Student: The target is the putative RNA-binding protein YbcJ from Escherichia coli: MATFSLGKHPHVELCDLLKLEGWSESGAQAKIAIAEGQVKVDGAVETRKRCKIVAGQTVSFAGHSVQVVA

The starting antibody Fv, with heavy (HC) and light (LC) chains each numbered sequentially, is: VH: EVQLVQSGAEVKKPGSSVKVSCKASGGTFSNYDYSWVRQAPGQGLEWMGVIQLKFDKINYAQKFQGRVTITADESTSTAYMELSSLRSEDTAVYYCARSGDDSDSIYGIAYWGQGTLVTVSS VL: NFMLTQPHSVSESPGKTVTISCTRSSGDMAYSFVQWYQQRPGSAPTTVIYDKSKRLSGVPDRFSGSIDSSSNSASLTISGLKTEDEADYYCQSIDRSIGEGVFGGGTKLTVL

A model of the two together, with the target as the first chain:
Amino acid sequence: MATFSLGKHPHVELCDLLKLEGWSESGAQAKIAIAEGQVKVDGAVETRKRCKIVAGQTVSFAGHSVQVVA
Amino acid sequence: EVQLVQSGAEVKKPGSSVKVSCKASGGTFSNYDYSWVRQAPGQGLEWMGVIQLKFDKINYAQKFQGRVTITADESTSTAYMELSSLRSEDTAVYYCARSGDDSDSIYGIAYWGQGTLVTVSS
Amino acid sequence: NFMLTQPHSVSESPGKTVTISCTRSSGDMAYSFVQWYQQRPGSAPTTVIYDKSKRLSGVPDRFSGSIDSSSNSASLTISGLKTEDEADYYCQSIDRSIGEGVFGGGTKLTVL
Repeated sequence: MATFSLGKHPHVELCDLLKLEGWSESGAQAKIAIAEGQVKVDGAVETRKRCKIVAGQTVSFAGHSVQVVA
Repeated sequence: EVQLVQSGAEVKKPGSSVKVSCKASGGTFSNYDYSWVRQAPGQGLEWMGVIQLKFDKINYAQKFQGRVTITADESTSTAYMELSSLRSEDTAVYYCARSGDDSDSIYGIAYWGQGTLVTVSS
Repeated sequence: NFMLTQPHSVSESPGKTVTISCTRSSGDMAYSFVQWYQQRPGSAPTTVIYDKSKRLSGVPDRFSGSIDSSSNSASLTISGLKTEDEADYYCQSIDRSIGEGVFGGGTKLTVL
């Protein structure tokens, strides 16, 4: 499973994670995908585009997934 | 209103360094990316590097790696770019630039500073 | 590592429509972040398109951005051309593999 490092930050916002990973055609499309329920956090649909994702969580979208790590 | 106000023009000798400041207003300073872009006379835009304060990340173009240092001072809402070992081909207008509010892009620029002319001559 | 190739110049008459291309040499433009900047002579650049097609506040709706996956390119389209649109236009994207911003070479638009 691919990983995303938080570096020294305590979290990353969900929309920023999708943007940084490049899983969508644009930043606007990433936010729409979240709002439409296409993105899962720890296996559950998450619709809050600015949801704070912390170390240990897994995010999946459009056949991609990453585990967020410290 | 977003403003990026850069330090004034500088004339430098080859081998010296220059440090350009970029004071930002409008929004929370640490929420944005601050890019540095230069333009030699009669030439196109050239990306130098970025500090992504929101993500605690700094990246430099490989062309400038080892000569460029990008920093920020959150207490003064000021970003800095220092270019060392100056040569005549470093004569250019240096721009600072800030990302947009929703961060819909990576390294995207929404607001530009006025530019700082740096002239490197003997 | 990739290049963004723009035509060196384009020209068109006032009131007409012009399209400025930005072609990515490798990797998928559809999954690239693409911005467009306008620079009038003697001035700092300004942002026209922020993410493929998003106009910044204050940018007229006659400016639009799009992607063509078959040619691996982005386009800036300016309809209803005005003499004030005469400027240099730059596209920009990111090379994620090395963490660098990449500018196209720029396009001089002449409005005749």

Tutor: All structures and binding effects here are model predictions, not experimental findings.

Student: How does HC Phe55Tyr/LC Ala30Gly/LC Tyr31Lys look for binding?

Tutor: Poor; predicted binding deteriorates. In the parent, HC Phe55 in CDR-H2 rests on the target's Asp16 and Leu20. In CDR-L1, LC Tyr31 lies against target Trp23, Ser24 and Glu25, while LC Ala30 grazes Glu25. The mutant has no reliable pose, so no single mutation can be blamed.

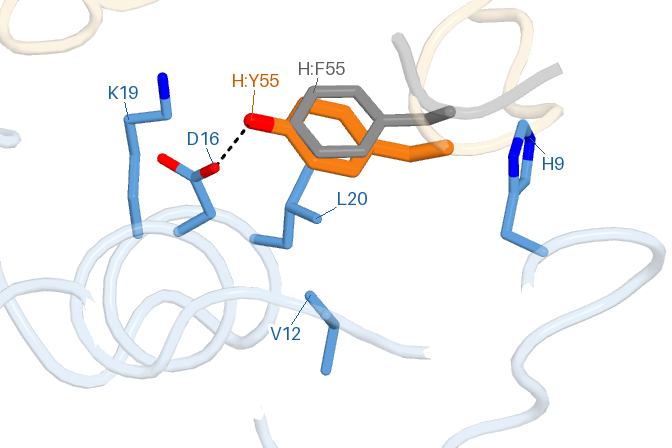
HC Phe55Tyr near target Asp16 and Leu20, with the old side chain gray, the new one orange and target residues blue. Throughout, dashed lines are the polar contacts of just the one model drawn; the description keeps to bonds found in a majority of the models.

Student: Suppose I introduce HC Phe55Tyr/LC Phe33Leu. What happens to binding?

Tutor: Predicted binding decreases. The LC Phe33 ring, also in CDR-L1, sits against target Lys19 and Ser26. Leucine offers less surface, but the mutant cannot be placed confidently, leaving the cause open.

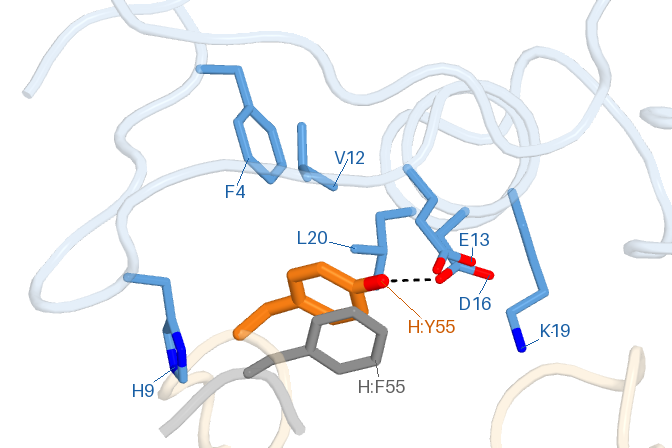
HC Phe55Tyr beside target Val12, Glu13, Asp16 and Leu20.

Student: Which direction does affinity move with HC Phe55Trp?

Tutor: Downward, in the prediction. The larger ring may fit poorly against target Asp16 and Leu20, although there is no dependable pose to confirm that.

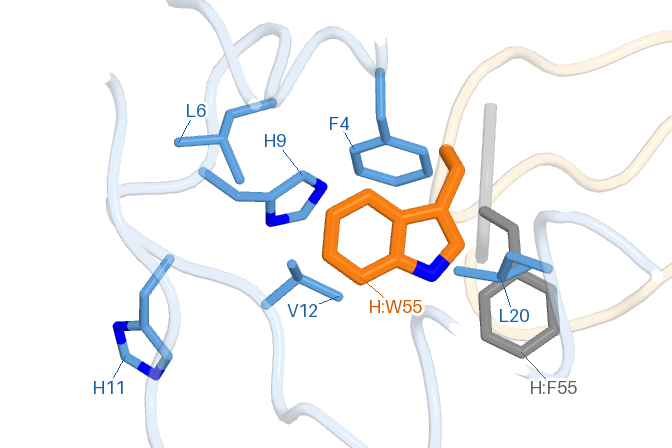
HC Phe55Trp near target His9, Val12 and Leu20, with the parent overlaid on the new pose.

Student: How does HC Asp56Ser/Asp102Trp/Asp104Gln look?

Tutor: Unfavorable; modelled binding weakens. HC Asp56 contacts target His9. In CDR-H3, HC Asp102 skims target Lys31, while HC Asp104 forms a salt bridge with it and a backbone hydrogen bond with Gly27. Removing that charge pairing could hurt, but the new contacts are uncertain.

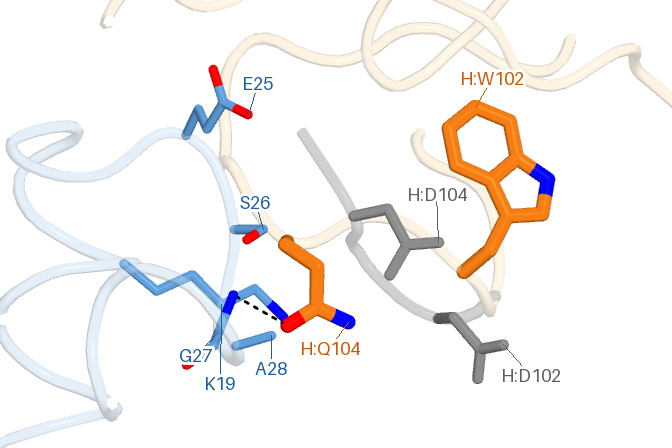
HC Asp102Trp/Asp104Gln near target Lys19, Ser26 and Gly27, with the parent overlaid on the new pose.

Student: What happens if I introduce HC Asp102Val/Asp104Gln?

Tutor: Binding is expected to decrease, so the starting design remains the parent. Again no trustworthy pose emerges. Both this step and the previous one remove two acids near target Lys31, suggesting that negative charge is useful there.

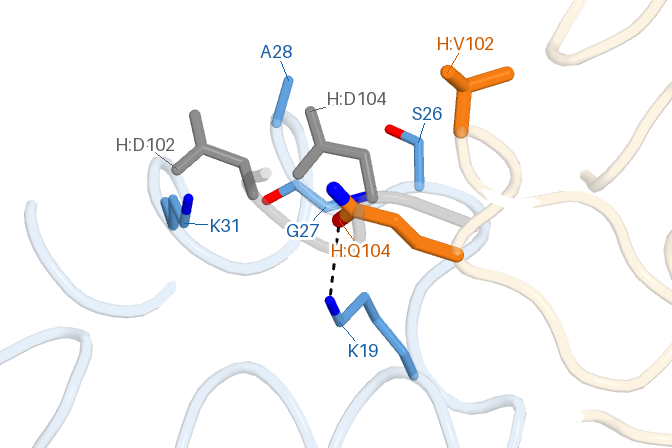
HC Asp102Val/Asp104Gln beside target Gly27, Ala28 and Lys31.

Student: Which way does affinity move with HC Phe55Tyr/HC Ile106Leu/LC Gly99Lys?

Tutor: Sharply upward in the prediction, and this becomes the parent. HC Tyr55 keeps the packing on target Asp16 and Leu20 and adds a hydrogen bond to Asp16. In CDR-L3, where glycine had no steady contact, LC Lys99 forms a salt bridge with target Glu21. HC Leu106 still leans on target Lys19 but leaves Leu20.

The pose also shifts: LC Arg96 gains a hydrogen bond to the target's Gly22 backbone, while HC Asp104 loses its salt bridge. The new polar pairings plausibly help, but the mutations share the credit.

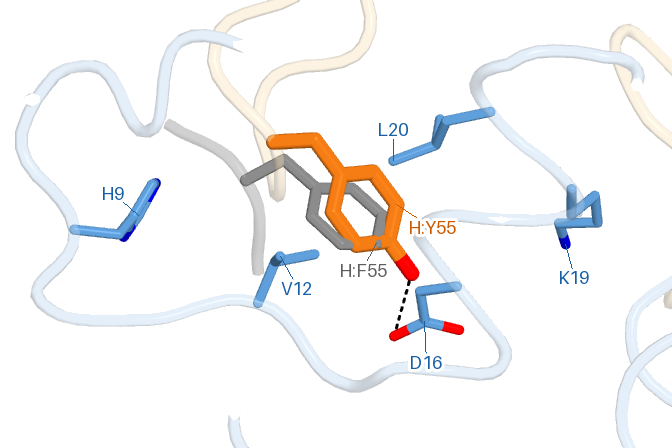
HC Phe55Tyr among target His9, Asp16, Lys19 and Leu20.

Student: How does LC Tyr31Lys look by itself?

Tutor: Unremarkable, with predicted binding about the same and the parent retained. In this pose either side chain only brushes target Glu25, so the lysine's charge finds no firm partner.

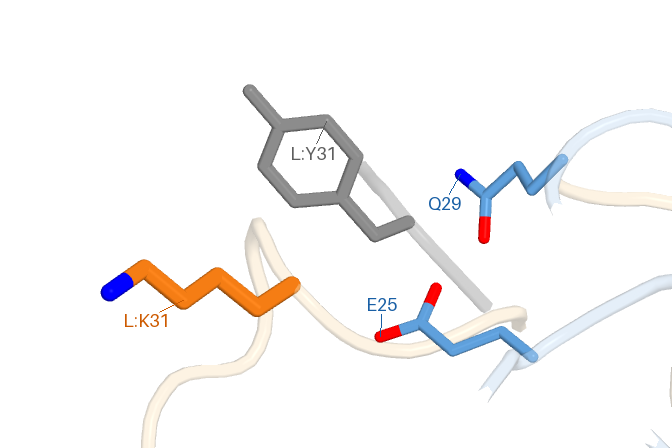
LC Tyr31Lys near target Glu25 and Gln29.

Student: Say I introduce HC Asp104Tyr/LC Tyr31Arg. What happens?

Tutor: Computed binding roughly stays put, and the parent stands. HC Asp104 hydrogen-bonds to target Lys19, Ser26, Gly27 and Ala28, whereas tyrosine hardly engages. HC Asp102 picks up contacts with Gly27 and Ala28, which may compensate. LC Arg31 merely grazes target Glu25.

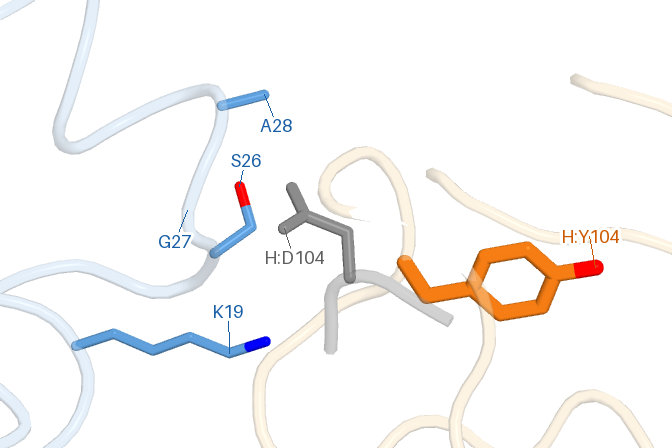
HC Asp104Tyr beside target Lys19, Ser26, Gly27 and Ala28.

Student: Where does affinity go with LC Tyr31Lys/Phe33Leu?

Tutor: Upward, by prediction, and both mutations are carried forward. LC Leu33 keeps the backbone hydrogen bond to target Glu25 and the packing on Glu25 and Ser26, and also reaches Gln29. LC Lys31 stays peripheral and was neutral alone, which points to the leucine. Perhaps a smaller side chain suits this pose better than the ring.

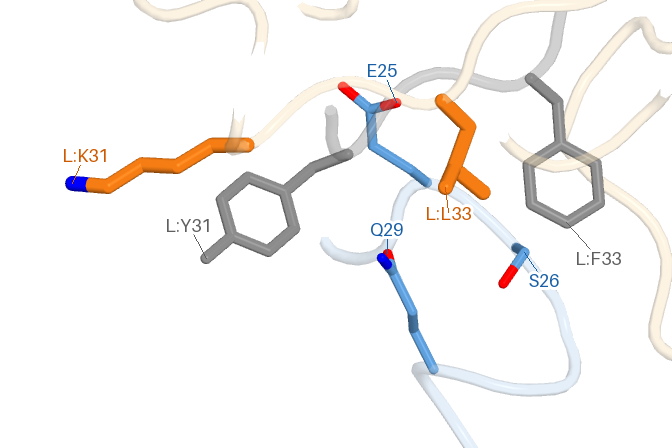
LC Tyr31Lys/Phe33Leu near target Glu25, Ser26 and Gln29.

Student: How does HC Asp56Trp/Lys57Gly look for binding?

Tutor: Very poor; predicted binding deteriorates greatly. HC Lys57 lies against target Phe4 and Leu20 and hydrogen-bonds to the Ser5 backbone. Glycine, lacking both the hydrocarbon stem and the amine, keeps only a faint touch on Leu20. HC Trp56 loses the aspartate's hydrogen bond to target His9, and HC Tyr55 loses its bond to Asp16. Either mutation could be responsible.

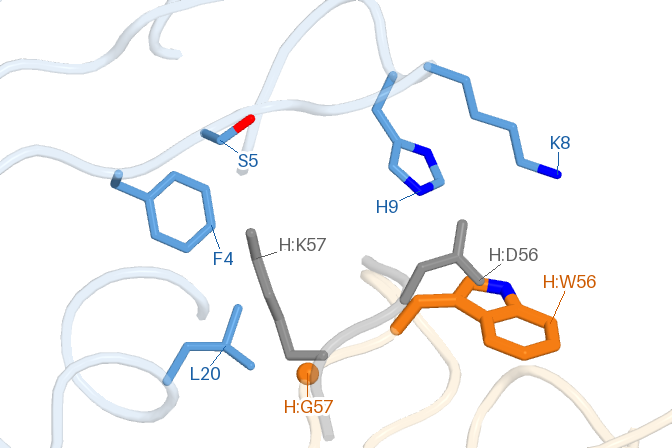
HC Asp56Trp/Lys57Gly near target Phe4, Ser5, His9 and Leu20.

Student: What happens to binding with HC Tyr55Thr?

Tutor: It drops steeply in the model. The tyrosine spans target Val12, Asp16 and Leu20, hydrogen-bonding to Asp16 and the Glu13 backbone. Threonine retains only Leu20, and neighboring HC Lys54 loses its salt bridge to Glu13. A hydroxyl apparently needs the ring's reach to be useful here.

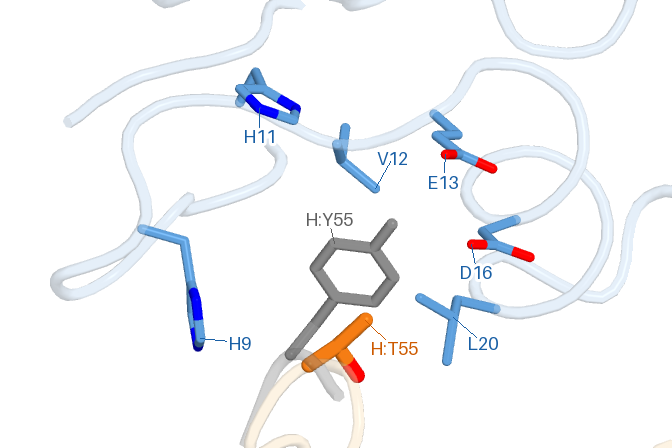
HC Tyr55Thr among target Val12, Glu13, Asp16 and Leu20.

Student: Which direction does affinity take with HC Gln52Leu/Lys57Met?

Tutor: Far downward, as computed. HC Leu52 largely loses the glutamine's packing on target Leu20. HC Met57 still covers target Phe4 and Leu20 but cannot donate the hydrogen bond to Ser5. HC Lys54 also loses its salt bridges to target Glu13 and Asp16. Hydrophobic contact alone seems insufficient for this loop.

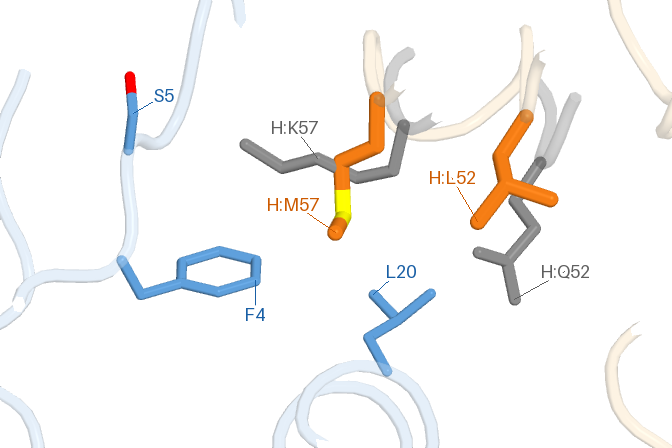
HC Gln52Leu/Lys57Met beside target Phe4, Ser5 and Leu20.

Student: How does LC Ile94Ala look?

Tutor: Promising: predicted binding improves, making this the parent. Both residues only skim target Glu25, so direct contacts don't explain it. Nearby LC Arg96 gains packing on target Ser24, hinting that less bulk lets CDR-L3 settle differently.

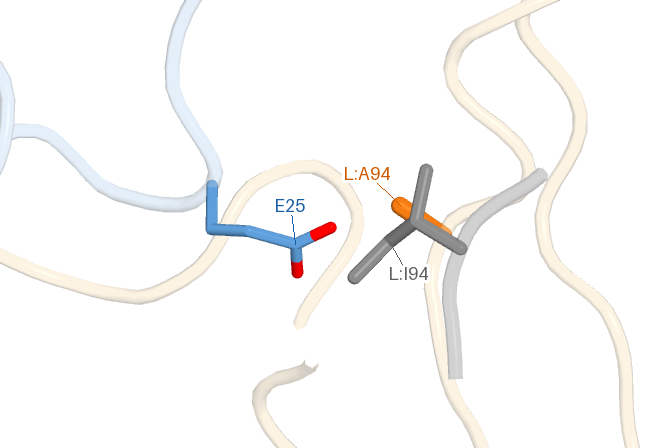
LC Ile94Ala near target Glu25.

Student: Suppose I introduce HC Gln52Ile. What does binding do?

Tutor: It is predicted to decrease sharply. Isoleucine rests on target Leu20 just as glutamine does, but HC Lys54 and HC Tyr55 lose their bonds to target Glu13, and HC Lys57 comes off Leu20. The glutamine may help position CDR-H2 in a way that a branched hydrophobic residue cannot.

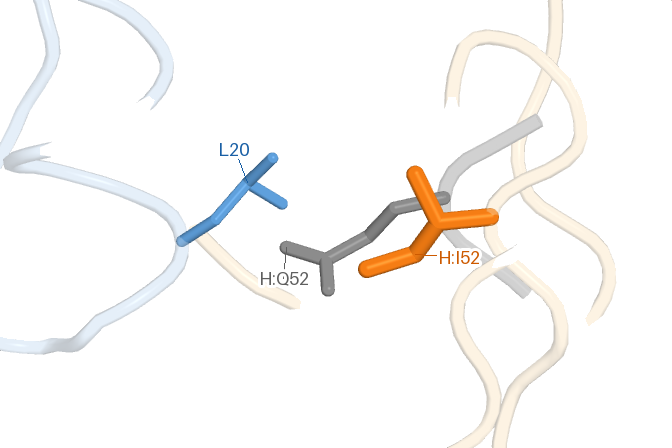
HC Gln52Ile beside target Leu20.

Student: Which way does affinity move with HC Tyr55His/HC Asp104Leu/LC Arg96Asn?

Tutor: Steeply downward in the prediction. HC His55 keeps packing on target Asp16 and Leu20 but loses Val12 and both hydrogen bonds. HC Leu104 gives up backbone bonds to target Lys19 and Gly27. LC Asn96 hydrogen-bonds to target Gly22 and Glu25 but lacks the arginine's Glu25 salt bridge and Trp23 backbone bond. With three loops altered, the costs cannot be separated.

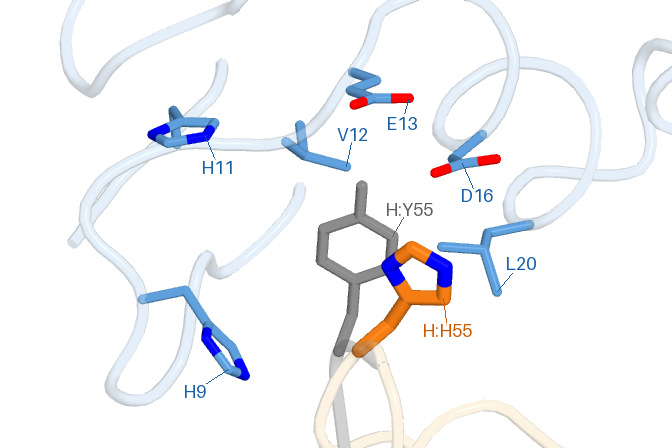
HC Tyr55His among target Val12, Glu13, Asp16 and Leu20.

Student: How does HC Ser105Asp/LC Leu33Ala look?

Tutor: Unremarkable; modelled binding is about unchanged, and neither mutation is kept. HC residue 105 stays on the fringe of target Lys19, Glu25 and Ser26. LC Ala33 loses packing on Ser26 but preserves the backbone bond to Glu25, which needs no large side chain.

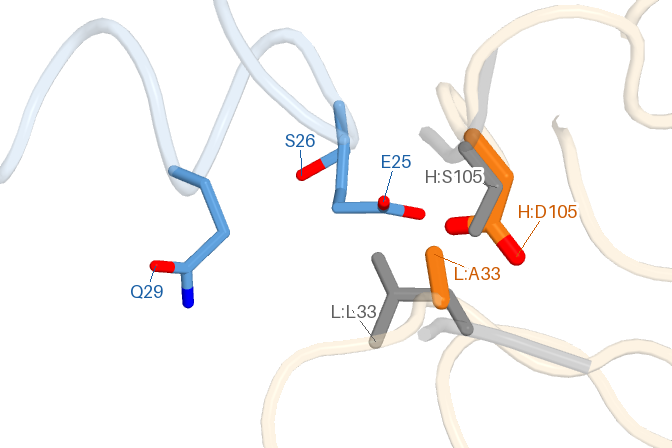
HC Ser105Asp/LC Leu33Ala near target Glu25, Ser26 and Gln29.

Student: What happens if I introduce HC Leu106Ile?

Tutor: Predicted binding holds about level, so the parent keeps leucine. Both isomers lean on target Lys19 and bond backbone to backbone with Glu25. LC Lys99 loses its salt bridge to target Glu21 while HC Asp56 gains one to Lys8, possibly an even trade. This reversal suggests that HC Ile106Leu contributed little earlier.

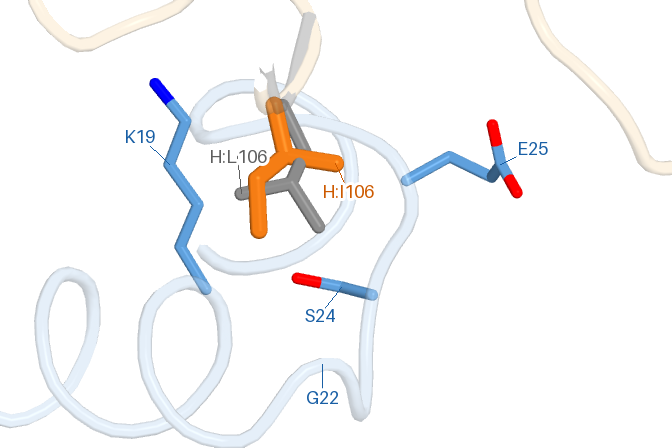
HC Leu106Ile beside target Lys19, Ser24 and Glu25.

Student: Which direction does affinity move with LC Arg96Tyr?

Tutor: Far downward, according to the model. Tyrosine still covers target Gly22, Ser24 and Glu25, and bonds to the Glu25 backbone. However, the arginine's Glu25 salt bridge and its hydrogen bonds to the Gly22 and Trp23 backbones disappear. The pose shifts, and CDR-H2 loses its bonds to target Glu13. This target loop appears to favor a positive group with several hydrogen-bond donors.

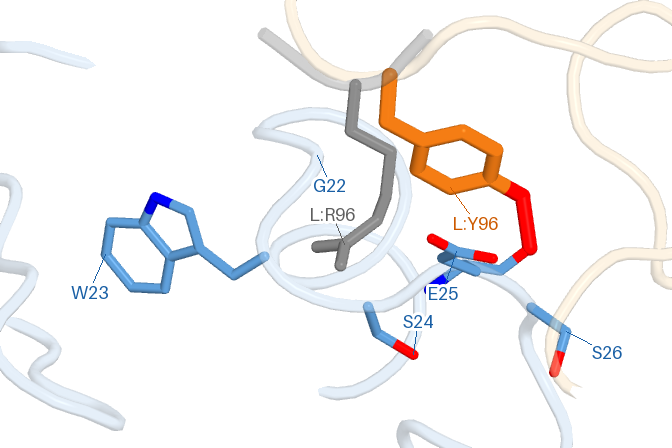
LC Arg96Tyr near target Gly22, Trp23, Ser24 and Glu25.

Student: Which design comes out best overall?

Tutor: The one carrying HC Phe55Tyr/Ile106Leu and LC Tyr31Lys/Phe33Leu/Ile94Ala/Gly99Lys. It has a confidently modelled interface and is predicted to bind far better than the start: VH: EVQLVQSGAEVKKPGSSVKVSCKASGGTFSNYDYSWVRQAPGQGLEWMGVIQLKYDKINYAQKFQGRVTITADESTSTAYMELSSLRSEDTAVYYCARSGDDSDSLYGIAYWGQGTLVTVSS VL: NFMLTQPHSVSESPGKTVTISCTRSSGDMAKSLVQWYQQRPGSAPTTVIYDKSKRLSGVPDRFSGSIDSSSNSASLTISGLKTEDEADYYCQSADRSIKEGVFGGGTKLTVL

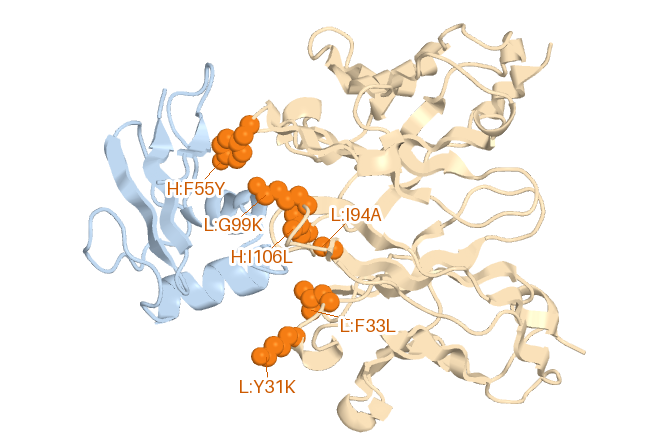
The whole final complex, with the target pale blue, the binder pale orange and side chains that differ from the start as orange spheres.

Student: What does this target want from a binder?

Tutor: The predictions favor a CDR-H2 that combines packing with polar bonds. That means HC Tyr55 across target Val12, Asp16 and Leu20, HC Gln52 beside Leu20, HC Lys54 paired with Glu13 and Asp16, HC Asp56 at His9, and HC Lys57 along Phe4 and Ser5. In CDR-L3 they favor positive charges facing the target's acids, LC Arg96 at Glu25 and probably LC Lys99 at Glu21, with a small residue at LC 94.

CDR-H3 holds target Glu25, Gly27 and Ala28 largely through backbone bonds, and an acid near Lys31 seems worth keeping. In the shifted pose, leucine or alanine serves at LC 33, and LC 31, HC 105 and HC 106 tolerate the replacements tried. The predictions argue against shortening HC Tyr55, putting branched hydrophobic residues at HC 52, stripping the polar groups from HC 56 and 57 together, or trading LC Arg96 for an uncharged side chain.